# Notebook: a nanobody against a RelE/ParE family toxin

The target was a type II toxin-antitoxin system toxin of the RelE/ParE family, from Gammaproteobacteria; the chain used may be one domain of it. In such systems, a partner antitoxin protein normally holds the toxin in check.

Target sequence: MGNQSTTIRITKTFDNTVDSAISHLALYTNEDDVIDRVIALINHFETHVLDNPYIYSRCIELTQLGVASVREFNYDGFRILYEVQKNRDDSLTIEVLLLLLQNQSIQNQLIEHCLLYK

The site combined helices with a strand and its following loop. The helices offered acids (D15, D19, E31, E46) and greasy residues (I22, I35, I39, I42, F45, L50). The strand offered T7, I8 and R9, and the loop led on through I10 and T11.

The binder was a 125-residue nanobody, numbered sequentially along the chain rather than by an antibody scheme.

Starting binder sequence: QVQLQESGGGLVQPGGSLRLSCAASGLTLDDYNMGWFRQAPGKEREFVAMIFSRRGLTDYADSVKGRFTISRDNGKNTVYLQMDSLKPEDTAVYYCAALDPYYLQKRREEAYQSWGQGTQVTVSS

Co-folded model of the target and the binder:
């Protein structure tokens, strides 16, 4: 097994789901506190998923729809959906797909964000 | 060709303030996450602060949170680090760096694509 480096990539769609989550939660609480929670989420995700990309369980909703490649990181009422891609040189790329609140429908978020952005 | 140039370092007494600047060319600040790192003599380079390209979100190392403020002026294509309540342990060479906003590992120096040459900050009586 050669040297393995891991990168974490996001999309414009993920960025937009972060914005949507902040805007939604800021209706109910102080926006700076919401931003602090989101930064903490990103930092915890970065730390834990770089060390072990496969540690978190597959997303049950997507697995039941026939998509078994998506994993789910849960922290502080947030869900990060991501995939692990093995590159040609055996390095790993973590593709971060969506940020959801725990009560949000994946289908609604895909419709809202995938119709406008990739 | 991307170039980052830091300025504003110097000698300051404990409790004092400095403002570092990082002028960028060859990139537009809106398209990058911009960070500051520092390296004290004999130590590894460590994360200080980062400002995201979107929404102006910021992240700070625990050791500087509440004392340092990162900001940007897109009109001048410049990132700033306002350093208040400086302590001797803040003595270091400070580096500006640019991160492709589609990479999330923002606290790891290995993730950053472009670096400045650094500016010395010395906090001493």
């Amino acid at each position: 097994m050669g040297n393995q480096s891991t990168t974490i990539r996001i999309t414009k769609t993920f960025d937009n789901t972060v914005d949507s989550a902040i805007s939604h939660l800021a209706l109910y609480t102080n926006e700076d506190d919401v931003i602090d929670r989101v930064i903490a989420l990103i930092n915890h995700f970065e730390t834990h998923v770089l060390d072990n990309p496969y540690i978190y369980s597959r997303c049950i909703e997507l697995t039941q729809l026939g998509v078994a490649s998506v994993r789910e990181f849960n922290y502080d009422g947030f869900r990060i959906l991501y995939e692990v891609q093995k590159n040609r040189d055996d390095s790993l790329t973590i593709e971060v797909l969506l940020l959801l609140l725990q009560n949000q429908s994946i289908q609604n978020q895909l419709i809202e964000h995938c119709l406008l952005y990739k | 060709q991307v170039q980052l140039q830091e300025s504003g370092g110097g000698l300051v007494q404990p409790g004092g303030s400095l403002r570092l600047s990082c002028a960028a060319s060859g990139l537009t600040l809106d398209d990058y996450n911009m960070g500051w790192f520092r390296q004290a003599p004999g130590k590894e380079r460590e994360f200080v602060a980062m400002i995201f390209s979107r929404r102006g979100l910021t992240d700070y190392a625990d050791s500087v949170k509440g004392r340092f403020t990162i900001s940007r002026d897109n009109g001048k294509n410049t990132v700033y680090l306002q350093m208040d309540s400086l302590k001797p342990e803040d003595t270091a060479v400070y580096y500006c760096a640019a991160l492709d906003p589609y990479y999330l590992q923002k606290r790891r120096e290995e993730a950053y694509q472009s670096w400045g040459q650094g500016t010395q900050v010395t906090v001493s009586s």

In the starting model, CDR2 lay over the helices, with R54 and R55 facing acids and F52, L57 and D59 near I39. CDR3 ran beside the strand, where Y102 and L104 paired backbone to backbone with I10 and I8. Throughout this notebook, structures and binding effects alike were inferred by computation, not observed at the bench. Each candidate was compared with the template, meaning the best design so far.

## 1. L104F

Carrying L104F, the modelled complex with the target appeared less stable than the template, which stayed as it was. Binder L104, in CDR3, had sat among target I8, I10, I42 and F45, with its backbone bonded to that of I8. The position of F104 could not be modelled with confidence. Phenylalanine is also greasy, so the likelier problem was its larger, flat ring in a space that had suited leucine.

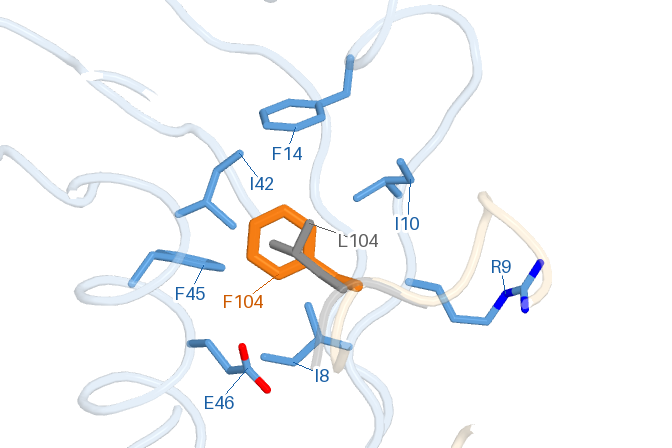
Close-up of L104F, with the old side chain gray, the new one orange, and target residues I8, R9, I10, F14, I42, F45 and E46 blue. Dashes in these pictures mark polar contacts in a single prediction; the text goes by what most predictions agree on, which may be fewer bonds.

## 2. R54V

Checked in silico, R54V looked like a binder downgrade, and the template was kept. Binder R54, in CDR2, had formed salt bridges with target D15 and D19, while lying close to the like-charged K12. No reliable placement emerged for V54. Valine gave up the positive charge and, being small, probably had little surface to offer in return.

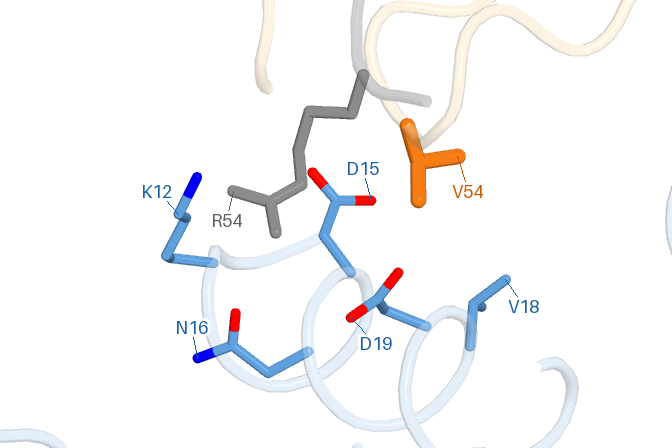
Close-up of R54V, showing target residues K12, D15, N16, V18 and D19.

## 3. R55F

It was the R55F variant whose binding was assessed here, and that binding was predicted to be far weaker than the template's. The mutation was dropped. Binder R55, next along CDR2, had bridged two target acids, D19 and E31, and rested against I22. F55 had no dependable modelled position. Phenylalanine could still be greasy towards I22, but it carries no charge to answer the two acids, which probably explains the large loss.

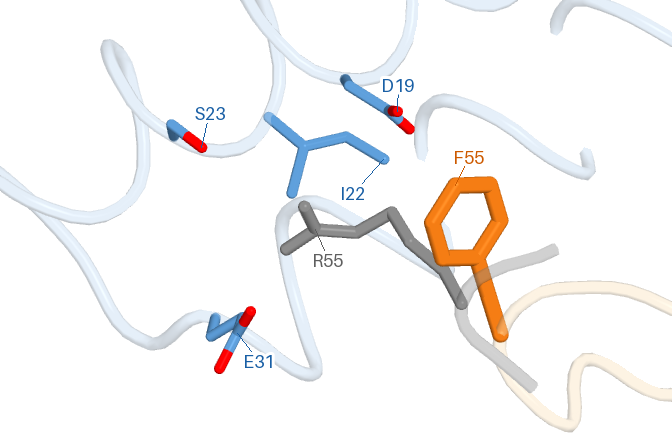
Close-up of R55F, showing target residues D19, I22, S23 and E31.

## 4. L57M

Under L57M, the predicted affinity of the binder moved upward, and the candidate became the new template. Binder residue 57, in CDR2, lay against target I35 and I39 both before and after. Elsewhere, R55 gained a hydrogen bond to S23, while D100 lost its salt bridge with R9 and Y103 its packing there. These mixed changes did not settle the cause; methionine's longer, more flexible chain may simply have fitted the greasy helix face better.

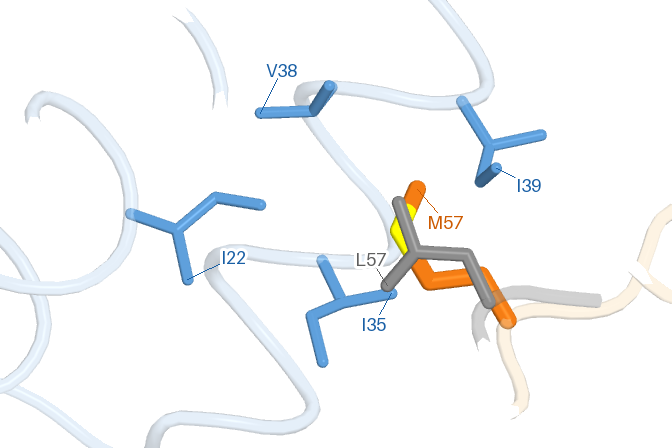
Close-up of L57M, showing target residues I22, I35, V38 and I39.

## 5. E110P

Carrying E110P, the modelled complex appeared less stable than the template, so M57 went forward without it. Binder E110, late in CDR3, had only grazed target M1, and P110 made no lasting contact. Y103 even regained its packing on R9. The contacts therefore did not explain the loss, though proline's rigid ring may have disturbed the loop.

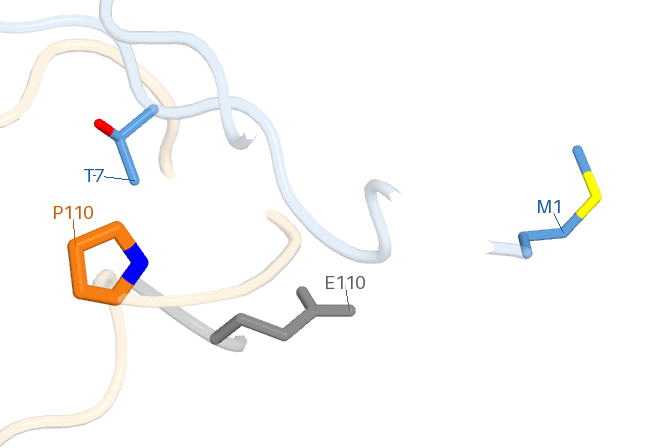
Close-up of E110P, showing target residues M1 and T7.

## 6. K106N

Checked in silico, K106N looked like a wash, and the template stayed unchanged. Binder K106, in CDR3, had paired its charge with target E46 and hydrogen-bonded to N43; its backbone also bonded to E46. N106 came only marginally near I42 and E46, and the backbone bond from R107 to E46 went too. In exchange, Y103 packed on R9 and R108 on E46, gains that may have offset the losses.

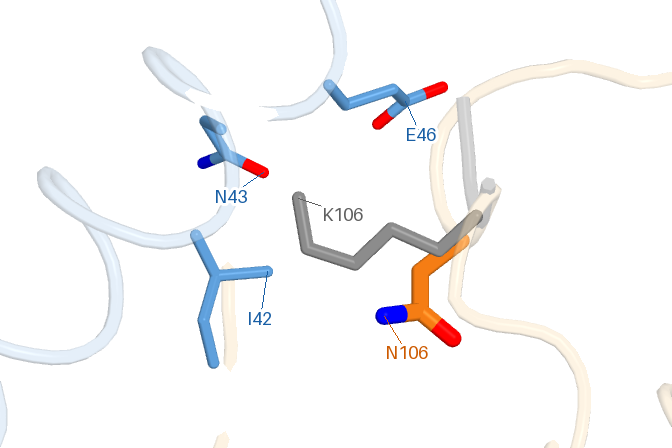
Close-up of K106N, showing target residues I42, N43 and E46.

## 7. R54F

It was the R54F variant whose binding was assessed here, and that binding was predicted to be stronger than the template's. F54 joined M57 in the new template. Binder R54 had held target D15 and D19 through charge, with a further bond to the backbone of D15. F54 instead lay across D15, V18 and D19. Y103 packed on R9 again, while R55 lost its bond to S23 and Q105 its bond to the backbone of T6. The broad aromatic ring, now touching V18, probably made up for the lost charge.

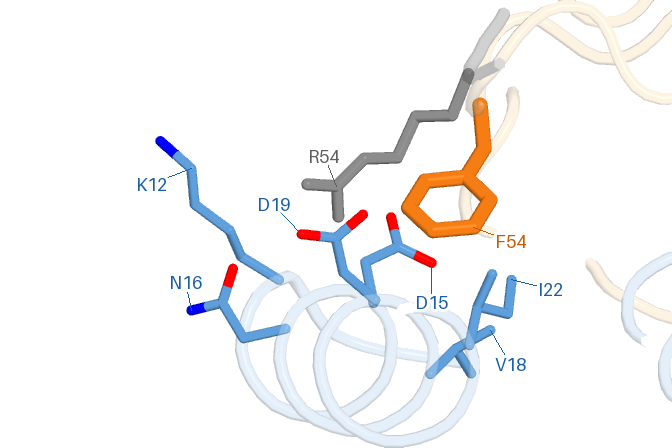
Close-up of R54F, showing target residues K12, D15, N16, V18, D19 and I22.

## 8. R55Q with D59N

Under R55Q and D59N together, the predicted affinity of the binder fell far, and neither mutation was kept. In CDR2 of the template, R55 bridged target D19 and E31, while D59 packed on I39 and hydrogen-bonded to N43. Neither new side chain could be placed with confidence. Both swaps removed a charge, and losing arginine's beside two acids was probably costly, but the pair was not separated here.

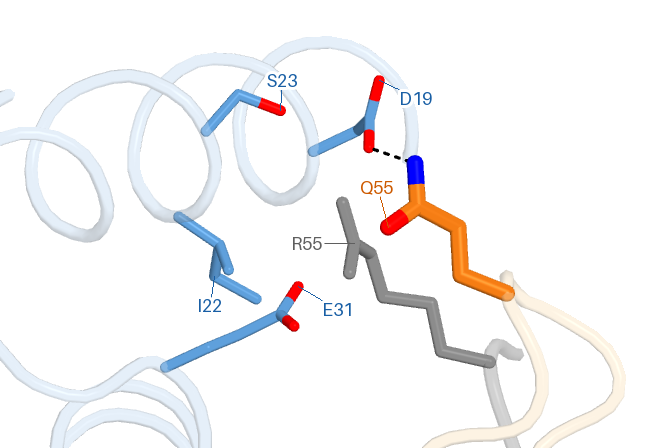
Close-up of R55Q, showing target residues D19, I22, S23 and E31.

## 9. F54P with R108Q

Carrying F54P and R108Q, the modelled complex appeared far less stable than the template, which was retained. Binder F54 had covered target D15, V18 and D19 from CDR2. R108, in CDR3, had packed on L50 and formed a salt bridge with D51. Both replacements were left without a trustworthy position. One removed an aromatic ring and the other a positive charge; how much each contributed could not be told.

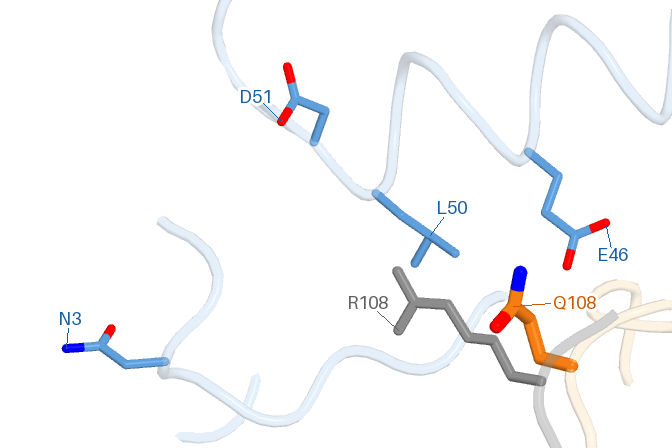
Close-up of R108Q, showing target residues N3, E46, L50 and D51.

## 10. Y103I with A111K

Checked in silico, Y103I and A111K together looked like a binder upgrade, and both entered the template beside F54 and M57. In CDR3, Y103 had packed on target R9, and I103 moved to T7. A111 had touched nothing steadily, whereas K111 hydrogen-bonded to T7 and to the backbone of T6. Q105 also regained its bond to the T6 backbone. Against this, K106 lost its salt bridge and backbone bond to E46, and R107 its backbone bond there. Lysine's long polar chain plausibly helped by reaching the strand, but the shares of the two mutations stayed unknown.

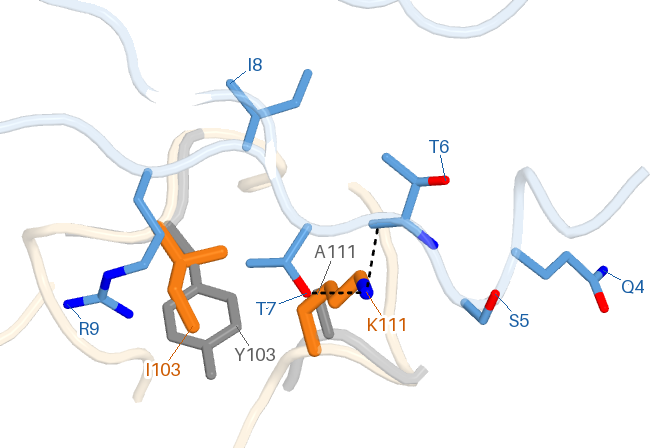
Close-up of Y103I and A111K, showing target residues Q4, S5, T6, T7, I8 and R9.

## 11. I103E

It was the I103E variant whose binding was assessed here, and that binding was predicted to be weaker than the template's. I103 stayed. In CDR3, it had packed on target T7; E103 made only faint contact with T7, I8 and R9. Nearby, Q105 lost its packing on T7 and its bond to the I8 backbone, and K111 lost its bond to T7. Despite the nearness of positive R9, no salt bridge appeared, so the charged side chain probably gave up greasy contact for nothing.

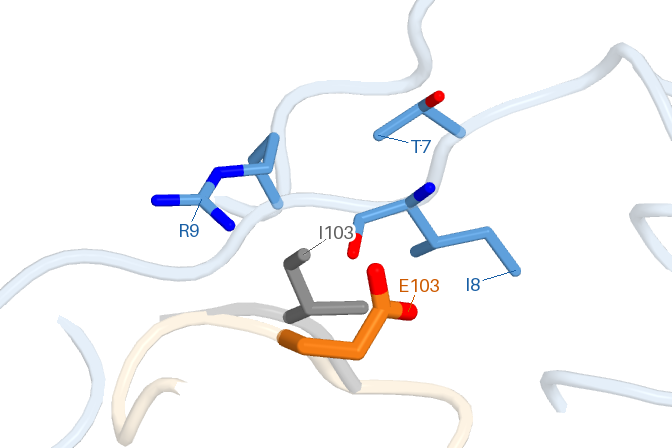
Close-up of I103E, showing target residues T7, I8 and R9.

## 12. F54N

Under F54N, the predicted affinity of the binder moved downward, and F54 was retained. This CDR2 ring had covered target D15, V18 and D19, whereas N54 made only a weak approach to D15. Asparagine is smaller and polar, so it probably could not replace the ring's broad surface.

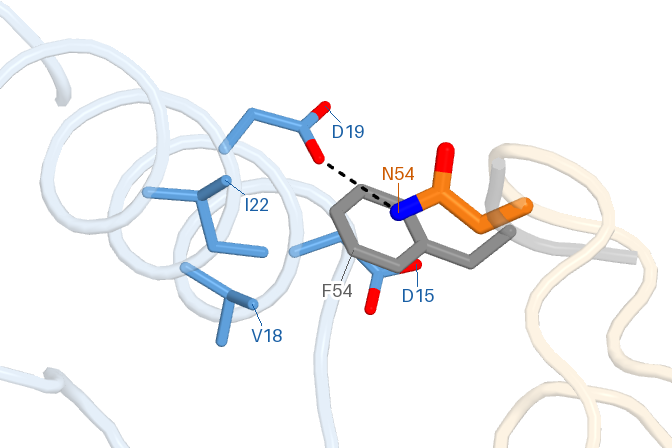
Close-up of F54N, showing target residues D15, V18, D19 and I22.

## 13. P101L

Carrying P101L, the modelled complex appeared less stable than the template, which did not change. Binder residue 101, in CDR3, came just within reach of target I10 before and after. R55 even gained a hydrogen bond to S23. The contacts offered no explanation; a change in the loop's own shape on losing proline was possible but not shown.

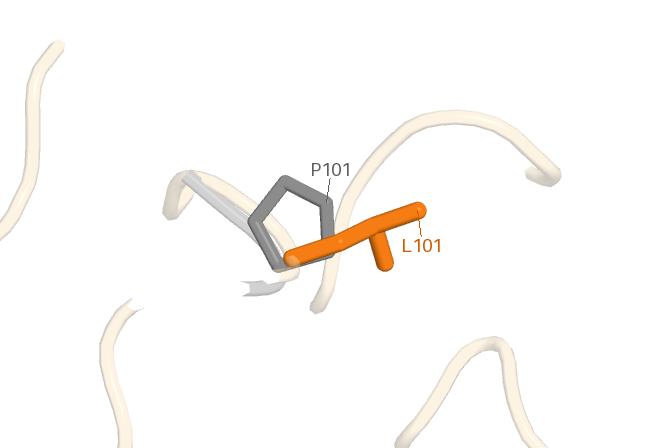
Close-up of P101L, where no target residue is close enough to be drawn.

## 14. D59E

Checked in silico, D59E looked like a wash, and the template kept D59. This CDR2 residue had packed on target I39 and hydrogen-bonded to N43. E59 kept the bond but not the packing. Glutamate has the same charge and a slightly longer chain, which probably made the swap tolerable.

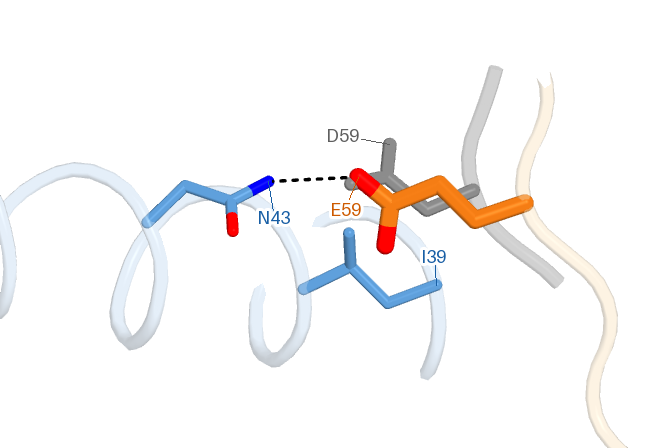
Close-up of D59E, showing target residues I39 and N43.

## 15. K111Q

It was the K111Q variant whose binding was assessed here, and that binding was predicted to be weaker than the template's. K111 stayed in CDR3. It had bonded to target T7 and to the backbone of T6; Q111 came near both without forming either bond. Glutamine is polar too, but shorter and uncharged, so it probably reached the strand less well.

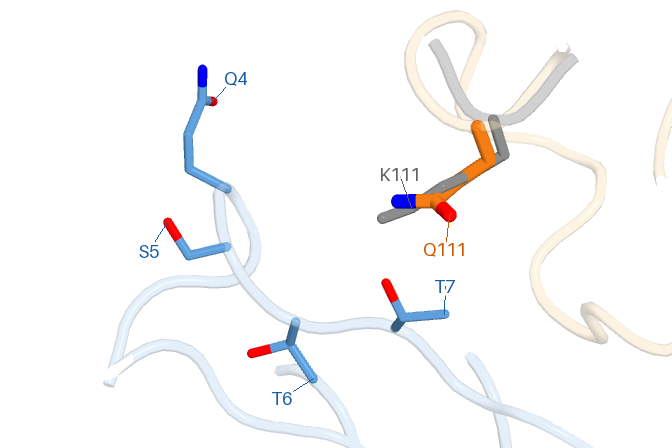
Close-up of K111Q, showing target residues Q4, S5, T6 and T7.

## 16. F52A

Under F52A, the predicted affinity of the binder did not move, and F52 was left in place. In this template, the CDR2 ring had only brushed target I39, and A52 made no steady contact. D59 lost its packing on I39 and K106 its bond to N43, while Y102 gained packing on K12. With so little contact to lose, trimming the ring probably cost little.

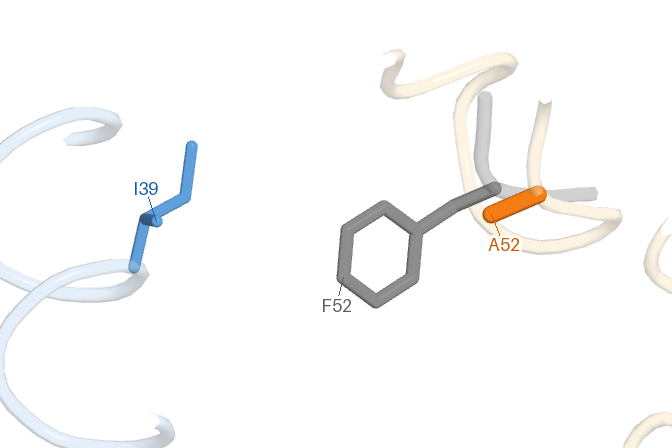
Close-up of F52A, showing target residue I39.

## Final design

The overall best was the template from trial 10, carrying R54F, L57M, Y103I and A111K. It was predicted to bind far better than the starting design, and its interface was modelled with confidence.

Final binder sequence: QVQLQESGGGLVQPGGSLRLSCAASGLTLDDYNMGWFRQAPGKEREFVAMIFSFRGMTDYADSVKGRFTISRDNGKNTVYLQMDSLKPEDTAVYYCAALDPYILQKRREEKYQSWGQGTQVTVSS

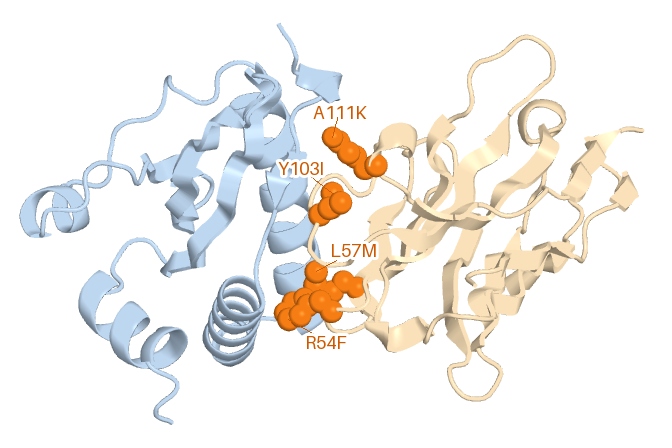
The whole final complex, with the target pale blue, the binder pale orange, and the side chains that differ from the start shown as orange spheres.

## What this target wants from a binder

The predictions favored a CDR2 that meets the helices with both charge and grease. Position 55 wanted arginine, facing D19 and E31: phenylalanine alone was far worse, and glutamine fared as badly, though only alongside D59N. Position 54 favored a broad aromatic over D15, V18 and D19. Arginine served there, but less well, while valine and asparagine lost ground; proline failed in company with R108Q. At 57, methionine was preferred to leucine against I35 and I39, for reasons the contacts left open.

In CDR3, leucine at 104 suited the greasy pocket of I8, I10, I42 and F45 better than phenylalanine. Isoleucine at 103 and lysine at 111 improved the design as a pair. Later swaps favored keeping each: glutamate at 103 and glutamine at 111 both weakened predicted binding. The strand thus seemed to reward a greasy side chain near T7 and a long, positive one reaching T6 and T7.

Some positions looked forgiving. D59E, F52A and, in an earlier template, K106N changed little, so contacts there need not be guarded at all costs. The predictions advised against removing the charge at 55, putting small or polar side chains at 54, or placing an acid at 103. They also disfavored proline at 110 and leucine at 101, where contacts gave no clear reason and caution is the safer lesson.